# Fitting a minibinder to the sheet face of a DUF3168 protein

An exposed β-sheet poses a mixed chemical problem: aromatic and aliphatic side chains lie among histidines, glutamines and charged groups, so a binder must cover greasy surface without leaving polar atoms buried and unpartnered. Here the sheet belongs to a DUF3168 domain-containing protein from Sphingobium, and its partner is an 84-residue minibinder. All structures and binding effects below are computed, not measured in a laboratory.

Target sequence, possibly one domain of the protein: MATNLDLTHAMRGKIMAALKADTALAAIVGSRIYPQAVPATPVYPFIKLGAAITTPLFIDGNDGTQYSAAVHCFTKKGDDPEVEAMTINSEIVRILNTMEVAAIGVSLTMDVTPRQAQVMQDGDADAFHGFVTFDANAS

Starting binder: SELYEFTLPAAEVNDEFIERIRAAVERFAEERGLRFRAQFPAMPGMEFYLYSAWNDAGDGYSVPVEVARNPEVAVVSILILERN

Here is the predicted structure of the unmutated complex.
């Protein structure tokens, strides 16, 4: 069985791959979807996968892993950055909801469940921060 | 932008720990003559803190702080975004 650190990396990679492969999302953010490091001077809009934690799950004698995180998006200026953030959130929810991921290793399958989506204004700025929380379970 | 990420025992990432981060960002803003605001989403089970520091033109900094935790450990992520 892979270590908890190995599973986190692999599960994150599958999430990132699904986001990056989607053409509707790419039409809005291009390739600006970041797992950890954001460029020093980012171009808006962009997406960042947030901090994550994995938790071991033991169900009916089988080992599993839960990965929990949020996908963040950042918009500013333009015609309507709030609506843009809401639109990006909608696409992220769709992608996570329809995600099927090949096993990590021989016998594991990952399911992803988006939980909540919200947009907030960044202070008084014409800039918005969206986020979609999710759980992913590999069993 | 700059990202700082820490993995700490969950008990160490308490209200005082978060307050130290907030205070540091507020001091950063004061030293630069920037307005400061702290905002939190009203989402149960999510630990997220948005600290903003900006001038009258709207230029400045956005500092999202995110905590992901289980009962034993917490991952604290501090992102410093400059908006120009």
């Amino acid at each position: 069985m892979a270590t908890n650190l190995d599973l986190t990396h692999a599960m994150r990679g599958k999430i990132m791959a699904a986001l990056k492969a989607d053409t509707a999302l790419a039409a809005i953010v291009g390739s600006r979807i970041y797992p950890q490091a954001v460029p020093a001077t980012p171009v808006y809009p962009f997406i960042k996968l947030g901090a994550a934690i994995t938790t071991p799950l033991f169900i009916d004698g089988n080992d599993g892993t839960q990965y929990s995180a949020a996908v963040h998006c950042f918009t500013k200026k333009g015609d309507d950055p709030e609506v843009e953030a809401m639109t990006i959130n909608s696409e992220i929810v769709r992608i996570l909801n329809t995600m099927e991921v090949a096993a990590i290793g021989v016998s594991l399958t990952m399911d992803v469940t988006p939980r909540q989506a919200q947009v907030m204004q960044d202070g008084d700025a014409d800039a918005f921060h969206g986020f979609v929380t999710f759980d992913a379970n590999a069993s | 932008s700059e990202l700082y990420e820490f993995t700490l025992p969950a008990a160490e990432v308490n209200d005082e720990f978060i307050e130290r981060i907030r205070a540091a960002v507020e001091r950063f803003a004061e030293e630069r003559g920037l307005r400061f605001r702290a905002q939190f989403p009203a989402m149960p089970g999510m630990e997220f803190y948005l600290y903003s520091a900006w001038n009258d033109a709207g230029d400045g900094y956005s500092v999202p702080v995110e905590v992901a935790r289980n009962p034993e450990v917490a991952v604290v992520s501090i992102l410093i975004l400059e908006r120009n």

Each trial edits the baseline, the best binder so far, which is replaced only when a variant ranks better. Edited residues always belong to the binder.

## Trial 1

Q: On strand 4, E66 touches target G50 and A51 and hydrogen-bonds to H72 and the A51 backbone, while A68 rests on target A51, A52 and I53. What do E66→D and A68→L do?

A: The pair is predicted to be neutral. D66 keeps only the bond to H72, and L68 touches A51 and I53. That bond may be the important part of the acid's job.

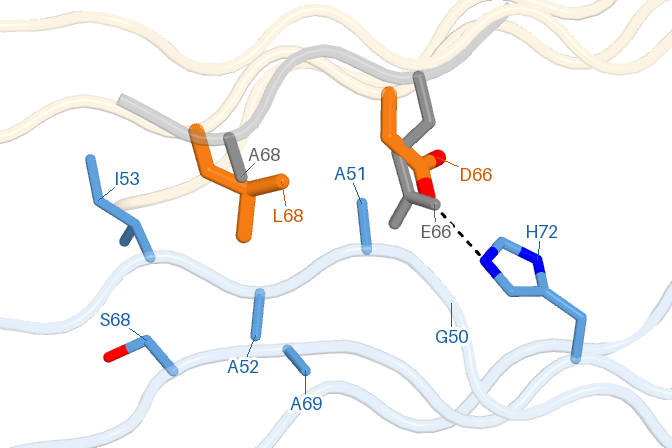
E66→D and A68→L near target A51, I53 and H72, with old side chains gray, new ones orange and target residues blue. Only one of the repeated predictions is pictured each time, with dashes for its possible hydrogen bonds; some don't hold up in repeat predictions, and the text doesn't count them.

## Trial 2

Q: What if the same residues, facing target H72 and the G50–I53 stretch, undergo E66→T and A68→Y?

A: This variant ranks worse. Y68 contacts target I53, S68 and A69 and bonds to the A69 and A70 backbone, but T66 only grazes H72. The tyrosine's gains apparently cannot replace the acid's hydrogen bonds.

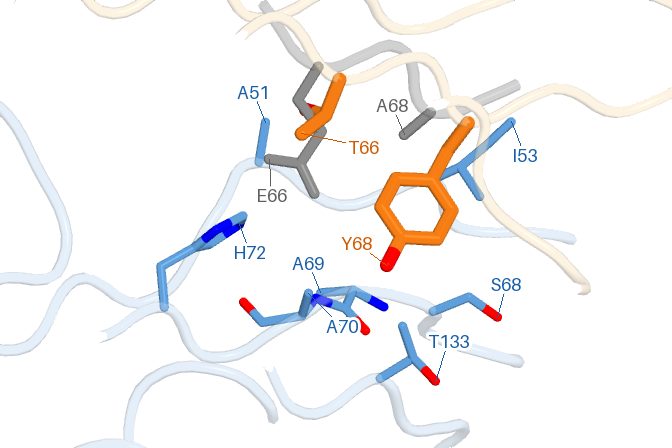
E66→T and A68→Y near target I53, A69 and H72.

## Trial 3

Q: P64 on strand 4 lies against target F74 and H129, and L79 on strand 5 against target V38 and F74. How do P64→A and L79→E fare?

A: They are predicted to impair binding. A64 makes no lasting contact, and E79 trades its packing for a salt bridge to target K48 and a bond to the V38 backbone. Both edits uncover F74, a plausible cost.

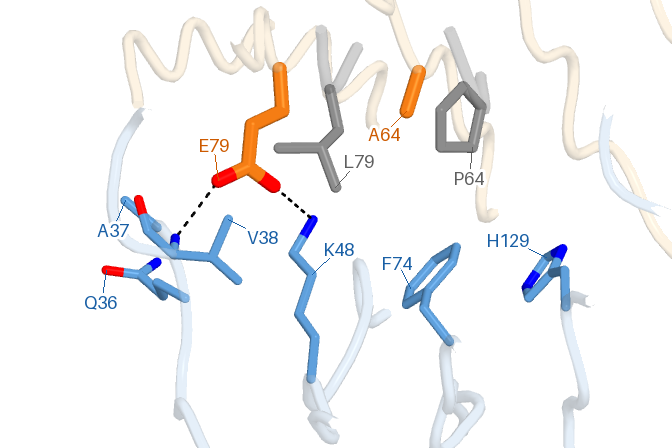
P64→A and L79→E near target V38, K48, F74 and H129.

## Trial 4

Q: E66 bonds to target A51 and H72, while V73 on strand 5 just brushes target I53. What comes of E66→T with V73→I?

A: A weaker binder is expected. I73 settles against I53, but T66 again loses both hydrogen bonds. As the edit shared with trial 2, threonine is the likelier cause.

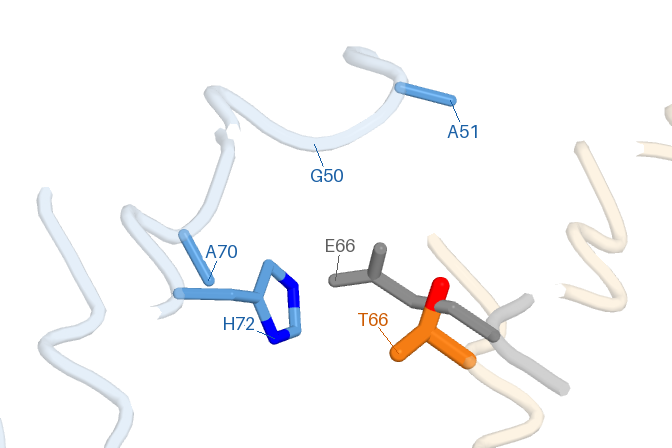
E66→T near target G50, A51 and H72.

## Trial 5

Q: P41 on strand 2 contacts target M120 and F131, and L79 covers target V38 and F74. What happens with P41→F and L79→F?

A: The design ranks better, and both edits enter the baseline. F79 keeps the leucine's partners and adds target F46 and K48, whereas F41 only skims target Q118. A ring filling the aromatic patch at position 79 seems the best explanation, though neither edit is tested alone.

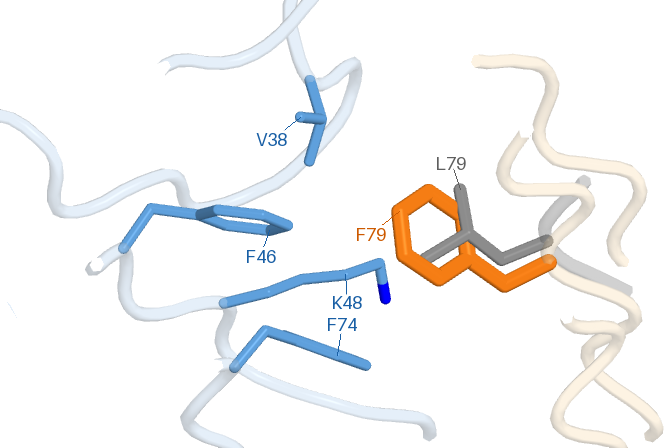
L79→F among target V38, F46, K48 and F74.

## Trial 6

Q: Binder F40, on strand 2, has no persistent contact with the target. Does F40→R matter?

A: The ranking is about the same. Arginine finds no partner either, so this position probably lies outside the interface. The salt bridge from binder R37 to target D124 disappears without evident cost.

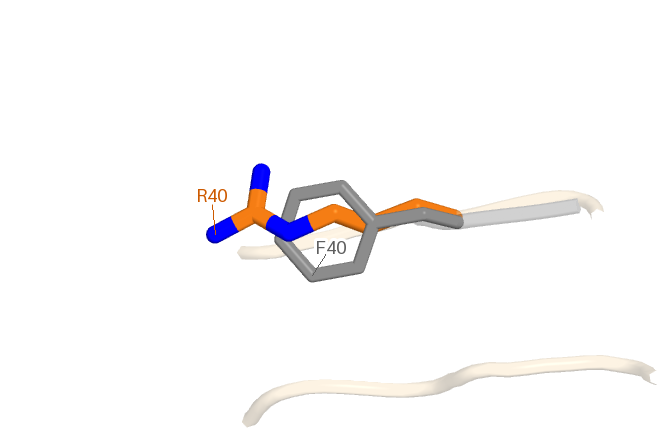
F40→R, with no target residue near enough to draw.

## Trial 7

Q: M46 on strand 3 now touches target A69, and loop residue N70 touches target I53. What is the effect of M46→I and N70→R?

A: They are predicted to be strongly deleterious. I46 meets target S68 and A69, and R70 stays on I53. Binder M43 leaves target Q116 and binder R37 loses its salt bridge, but the contacts do not explain so large a drop.

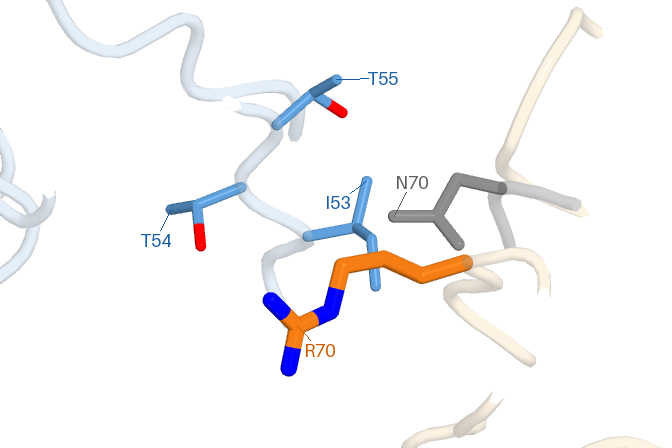
N70→R beside target I53, T54 and T55.

## Trial 8

Q: F79 sits among target V38, F46, K48 and F74. How does F79→W compare?

A: It ranks far worse. W79 retains K48 and F74 and reaches target H72, but leaves V38 and F46, while binder L81 loses target P42. The larger indole probably cannot sit where the phenyl ring does.

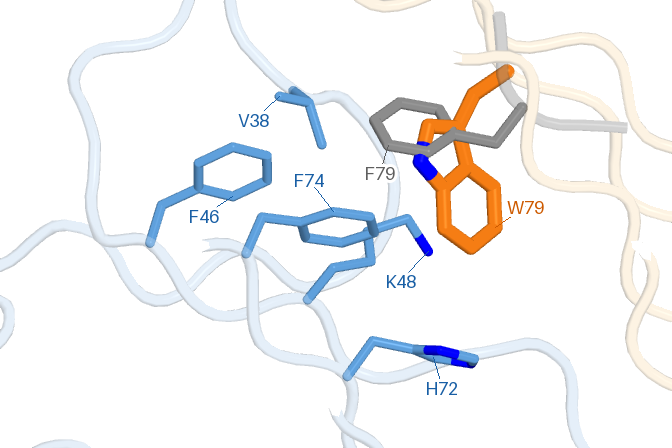
F79→W among target V38, F46, K48, H72 and F74.

## Trial 9

Q: R69 on strand 4 grazes target I53. Loop residue R83 touches target A127 and holds D122 through a salt bridge and a backbone hydrogen bond. What about R69→M and R83→H?

A: Predicted binding hardly changes. M69 remains peripheral, and H83 hydrogen-bonds to target K76 and D122, perhaps offsetting the lost charge pair.

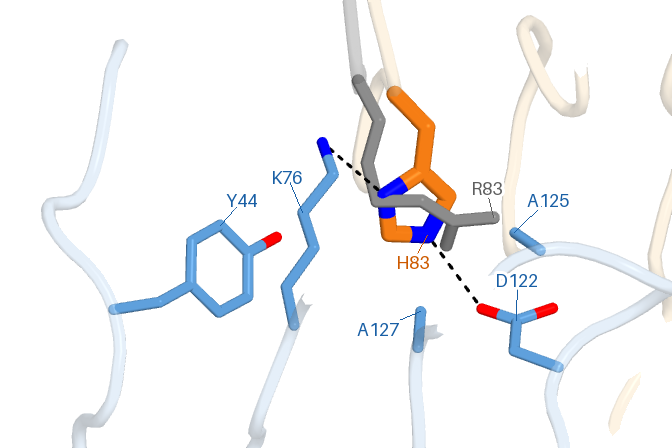
R83→H near target K76, D122 and A127.

## Trial 10

Q: L50 on strand 3 leans on target M120 and D122. What does L50→Q do?

A: It is predicted to improve binding and joins the baseline. Q50 keeps both contacts and adds hydrogen bonds to target D122 and H129. Glutamine likely suits this boundary because its methylenes cover the methionine while its amide satisfies polar groups that leucine cannot.

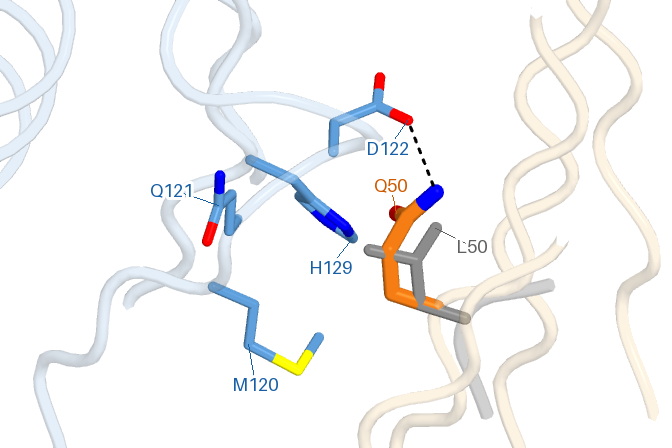
L50→Q near target M120, D122 and H129.

## Trial 11

Q: P64 rests on target F74 and H129, and E66 bonds to target A51 and H72. How do P64→R and E66→K rank?

A: Far worse than the baseline. The complex cannot be modelled reliably, so the new contacts are unknown. Two long, positive side chains may fit poorly on a face carrying target K48 and two histidines.

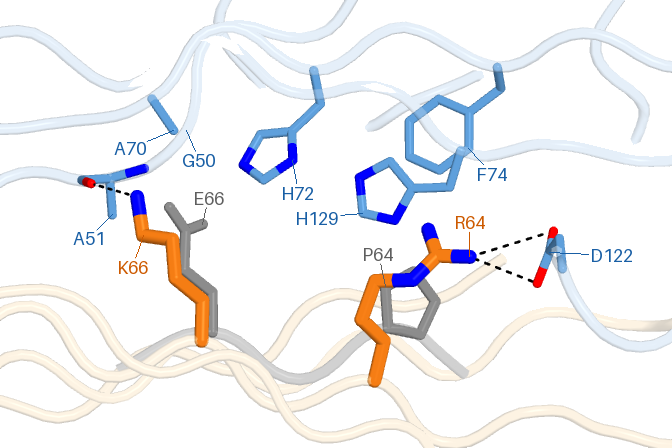
P64→R and E66→K with target A51, H72, F74 and H129.

## Trial 12

Q: L3 on strand 1 contacts target Q36, and P64 spans target F74 and H129. What follows from L3→T and P64→V?

A: The variant is expected to be a much weaker binder. T3 only brushes target Q36, A37 and V38, and V64 keeps H129 but loses F74. Proline's compact ring may fit especially well here, although either edit could be responsible.

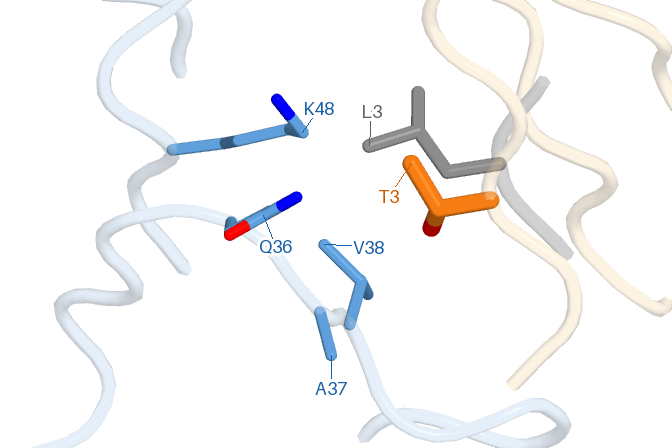
L3→T near target Q36, A37 and V38.

## Trial 13

Q: M43 on strand 2 lies against target R115, Q116 and T133. What does M43→E bring?

A: The edit is predicted to be neutral. E43 forms a salt bridge with R115 and a hydrogen bond with T133, but leaves Q116. The new bonds may only repay the lost packing and the cost of stripping water from a carboxylate.

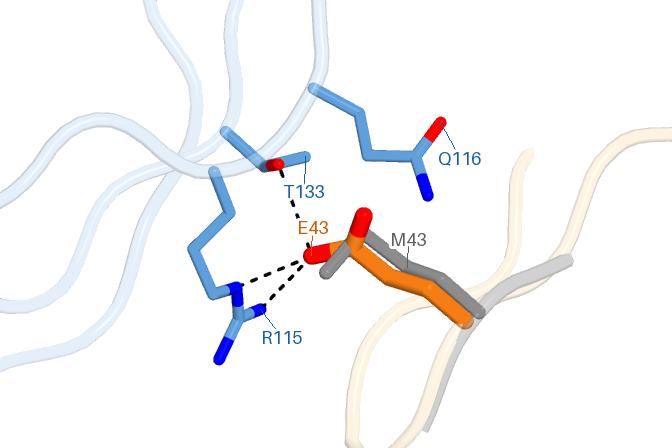
M43→E near target R115, Q116 and T133.

## Trial 14

Q: F48 on strand 3 covers target A70, H72, F131 and T133, while E66 bonds to target A51 and H72. How do F48→A and E66→R fare?

A: Together they are predicted to impair binding severely. A48 touches target M120 and F131, and R66 lies across H72, H129 and F131, bonding to H129. Losing a large hydrophobic group and the acid's hydrogen bonds probably outweighs these contacts.

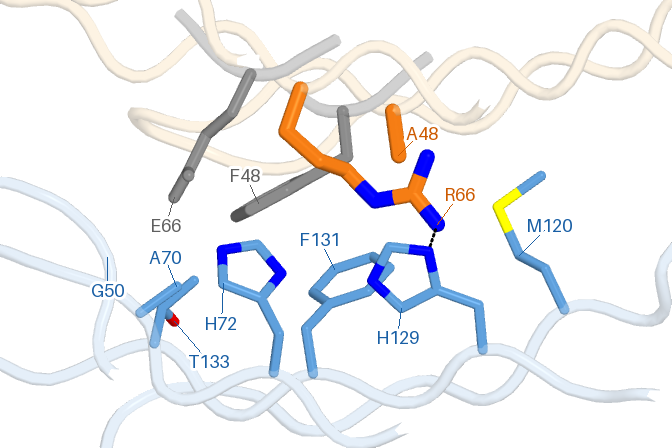
F48→A and E66→R near target H72, M120, H129 and F131.

## Trial 15

Q: E5 on strand 1 scarcely reaches target Q36 and A51, and E66 engages target G50, A51 and H72. What results from E5→Y and E66→D?

A: The design ranks about level with the baseline. Y5 lies on Q36 and A51 and bonds to the target A52 backbone, without evident net gain. D66 preserves all the glutamate's contacts, again suggesting that either acid serves.

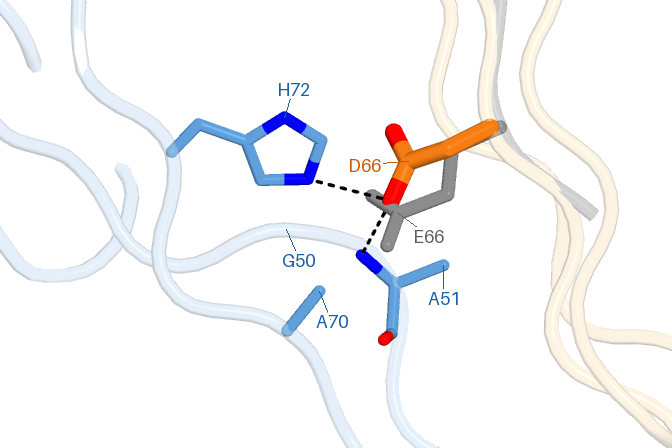
E66→D near target G50, A51 and H72.

## Trial 16

Q: On strand 3, M46 touches target A69, and F48 covers target A70, H72, F131 and T133. What do M46→Y and F48→L do?

A: They are predicted to be beneficial, and both are carried forward. Y46 takes over A70 and T133, while L48 sits on target M120, H129 and F131. The two may share this surface more comfortably, but their contributions cannot be separated.

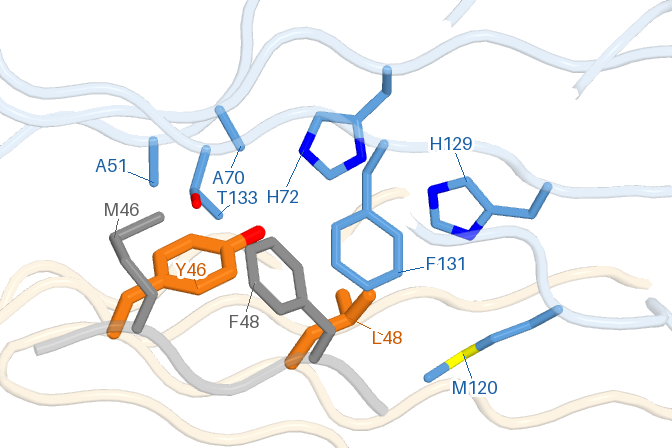
M46→Y and F48→L near target A70, M120, H129, F131 and T133.

## Trial 17

Q: L48 contacts target M120, H129 and F131, and N70 contacts target I53. How do L48→D and N70→S compare?

A: The pair ranks worse. S70 still touches I53, while D48 loses H129 and remains against M120 and F131. Placing a charge on those nonpolar side chains is the likely penalty.

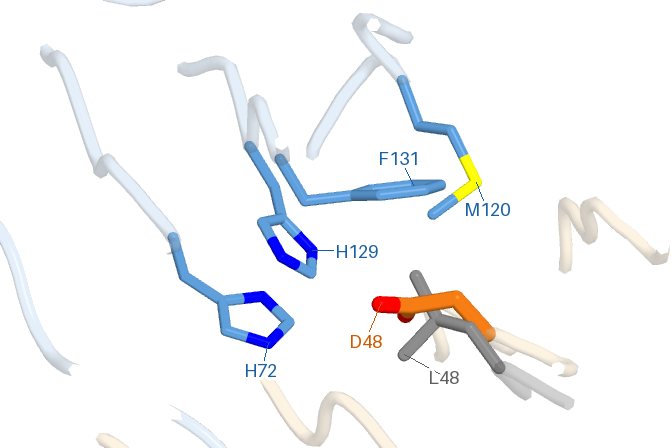
L48→D near target M120, H129 and F131.

## Trial 18

Q: Y46 rests on target A70 and T133, and F79 on target V38, F46, K48 and F74. What happens with Y46→L and F79→M?

A: Binding is predicted to weaken. L46 loses target A70, and M79 loses target F46. The aliphatic replacements probably cover less of the sheet than the rings do.

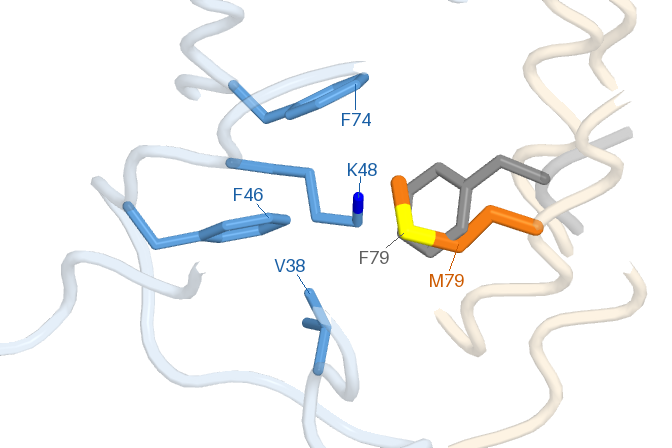
F79→M among target V38, F46, K48 and F74.

## The final design

The best design comes from trial 16 and carries P41→F, M46→Y, F48→L, L50→Q and L79→F. It ranks far better than the start, and its interface is modelled with confidence.

Final binder: SELYEFTLPAAEVNDEFIERIRAAVERFAEERGLRFRAQFFAMPGYELYQYSAWNDAGDGYSVPVEVARNPEVAVVSIFILERN

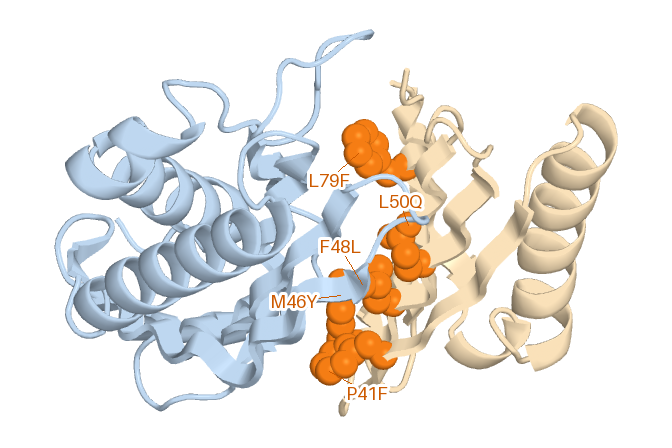
The final complex, with the target pale blue, the binder pale orange and side chains that differ from the start as orange spheres.

## What this target wants

The predictions favor well-fitted hydrophobic cover across the sheet. At binder position 79, that means phenylalanine against target V38, F46, K48 and F74, with binder L81 and P64 also covering F74. Position 48 suits a substantial nonpolar side chain over target F131, and the best combination tried is leucine there with tyrosine at 46. Binder F41 also reaches target Q116, Q118 and F131 in the final model, though its own contribution is untested.

They also favor specific polar partners: glutamine at binder position 50 for target D122 and H129, and an acid at 66 for target H72. Binder S52, S62 and R83 add further bonds to D122. Positions 40, 43, 69 and 83 tolerate the substitutions tried.

The clearest thing to avoid is tryptophan at 79. On the less certain evidence of paired edits, the predictions also disfavor acids at 48 or 79, alanine at 48, replacing P64, and threonine or a positive charge at 66. An added salt bridge or hydrogen bond does not guarantee a better ranking, particularly when it costs existing packing.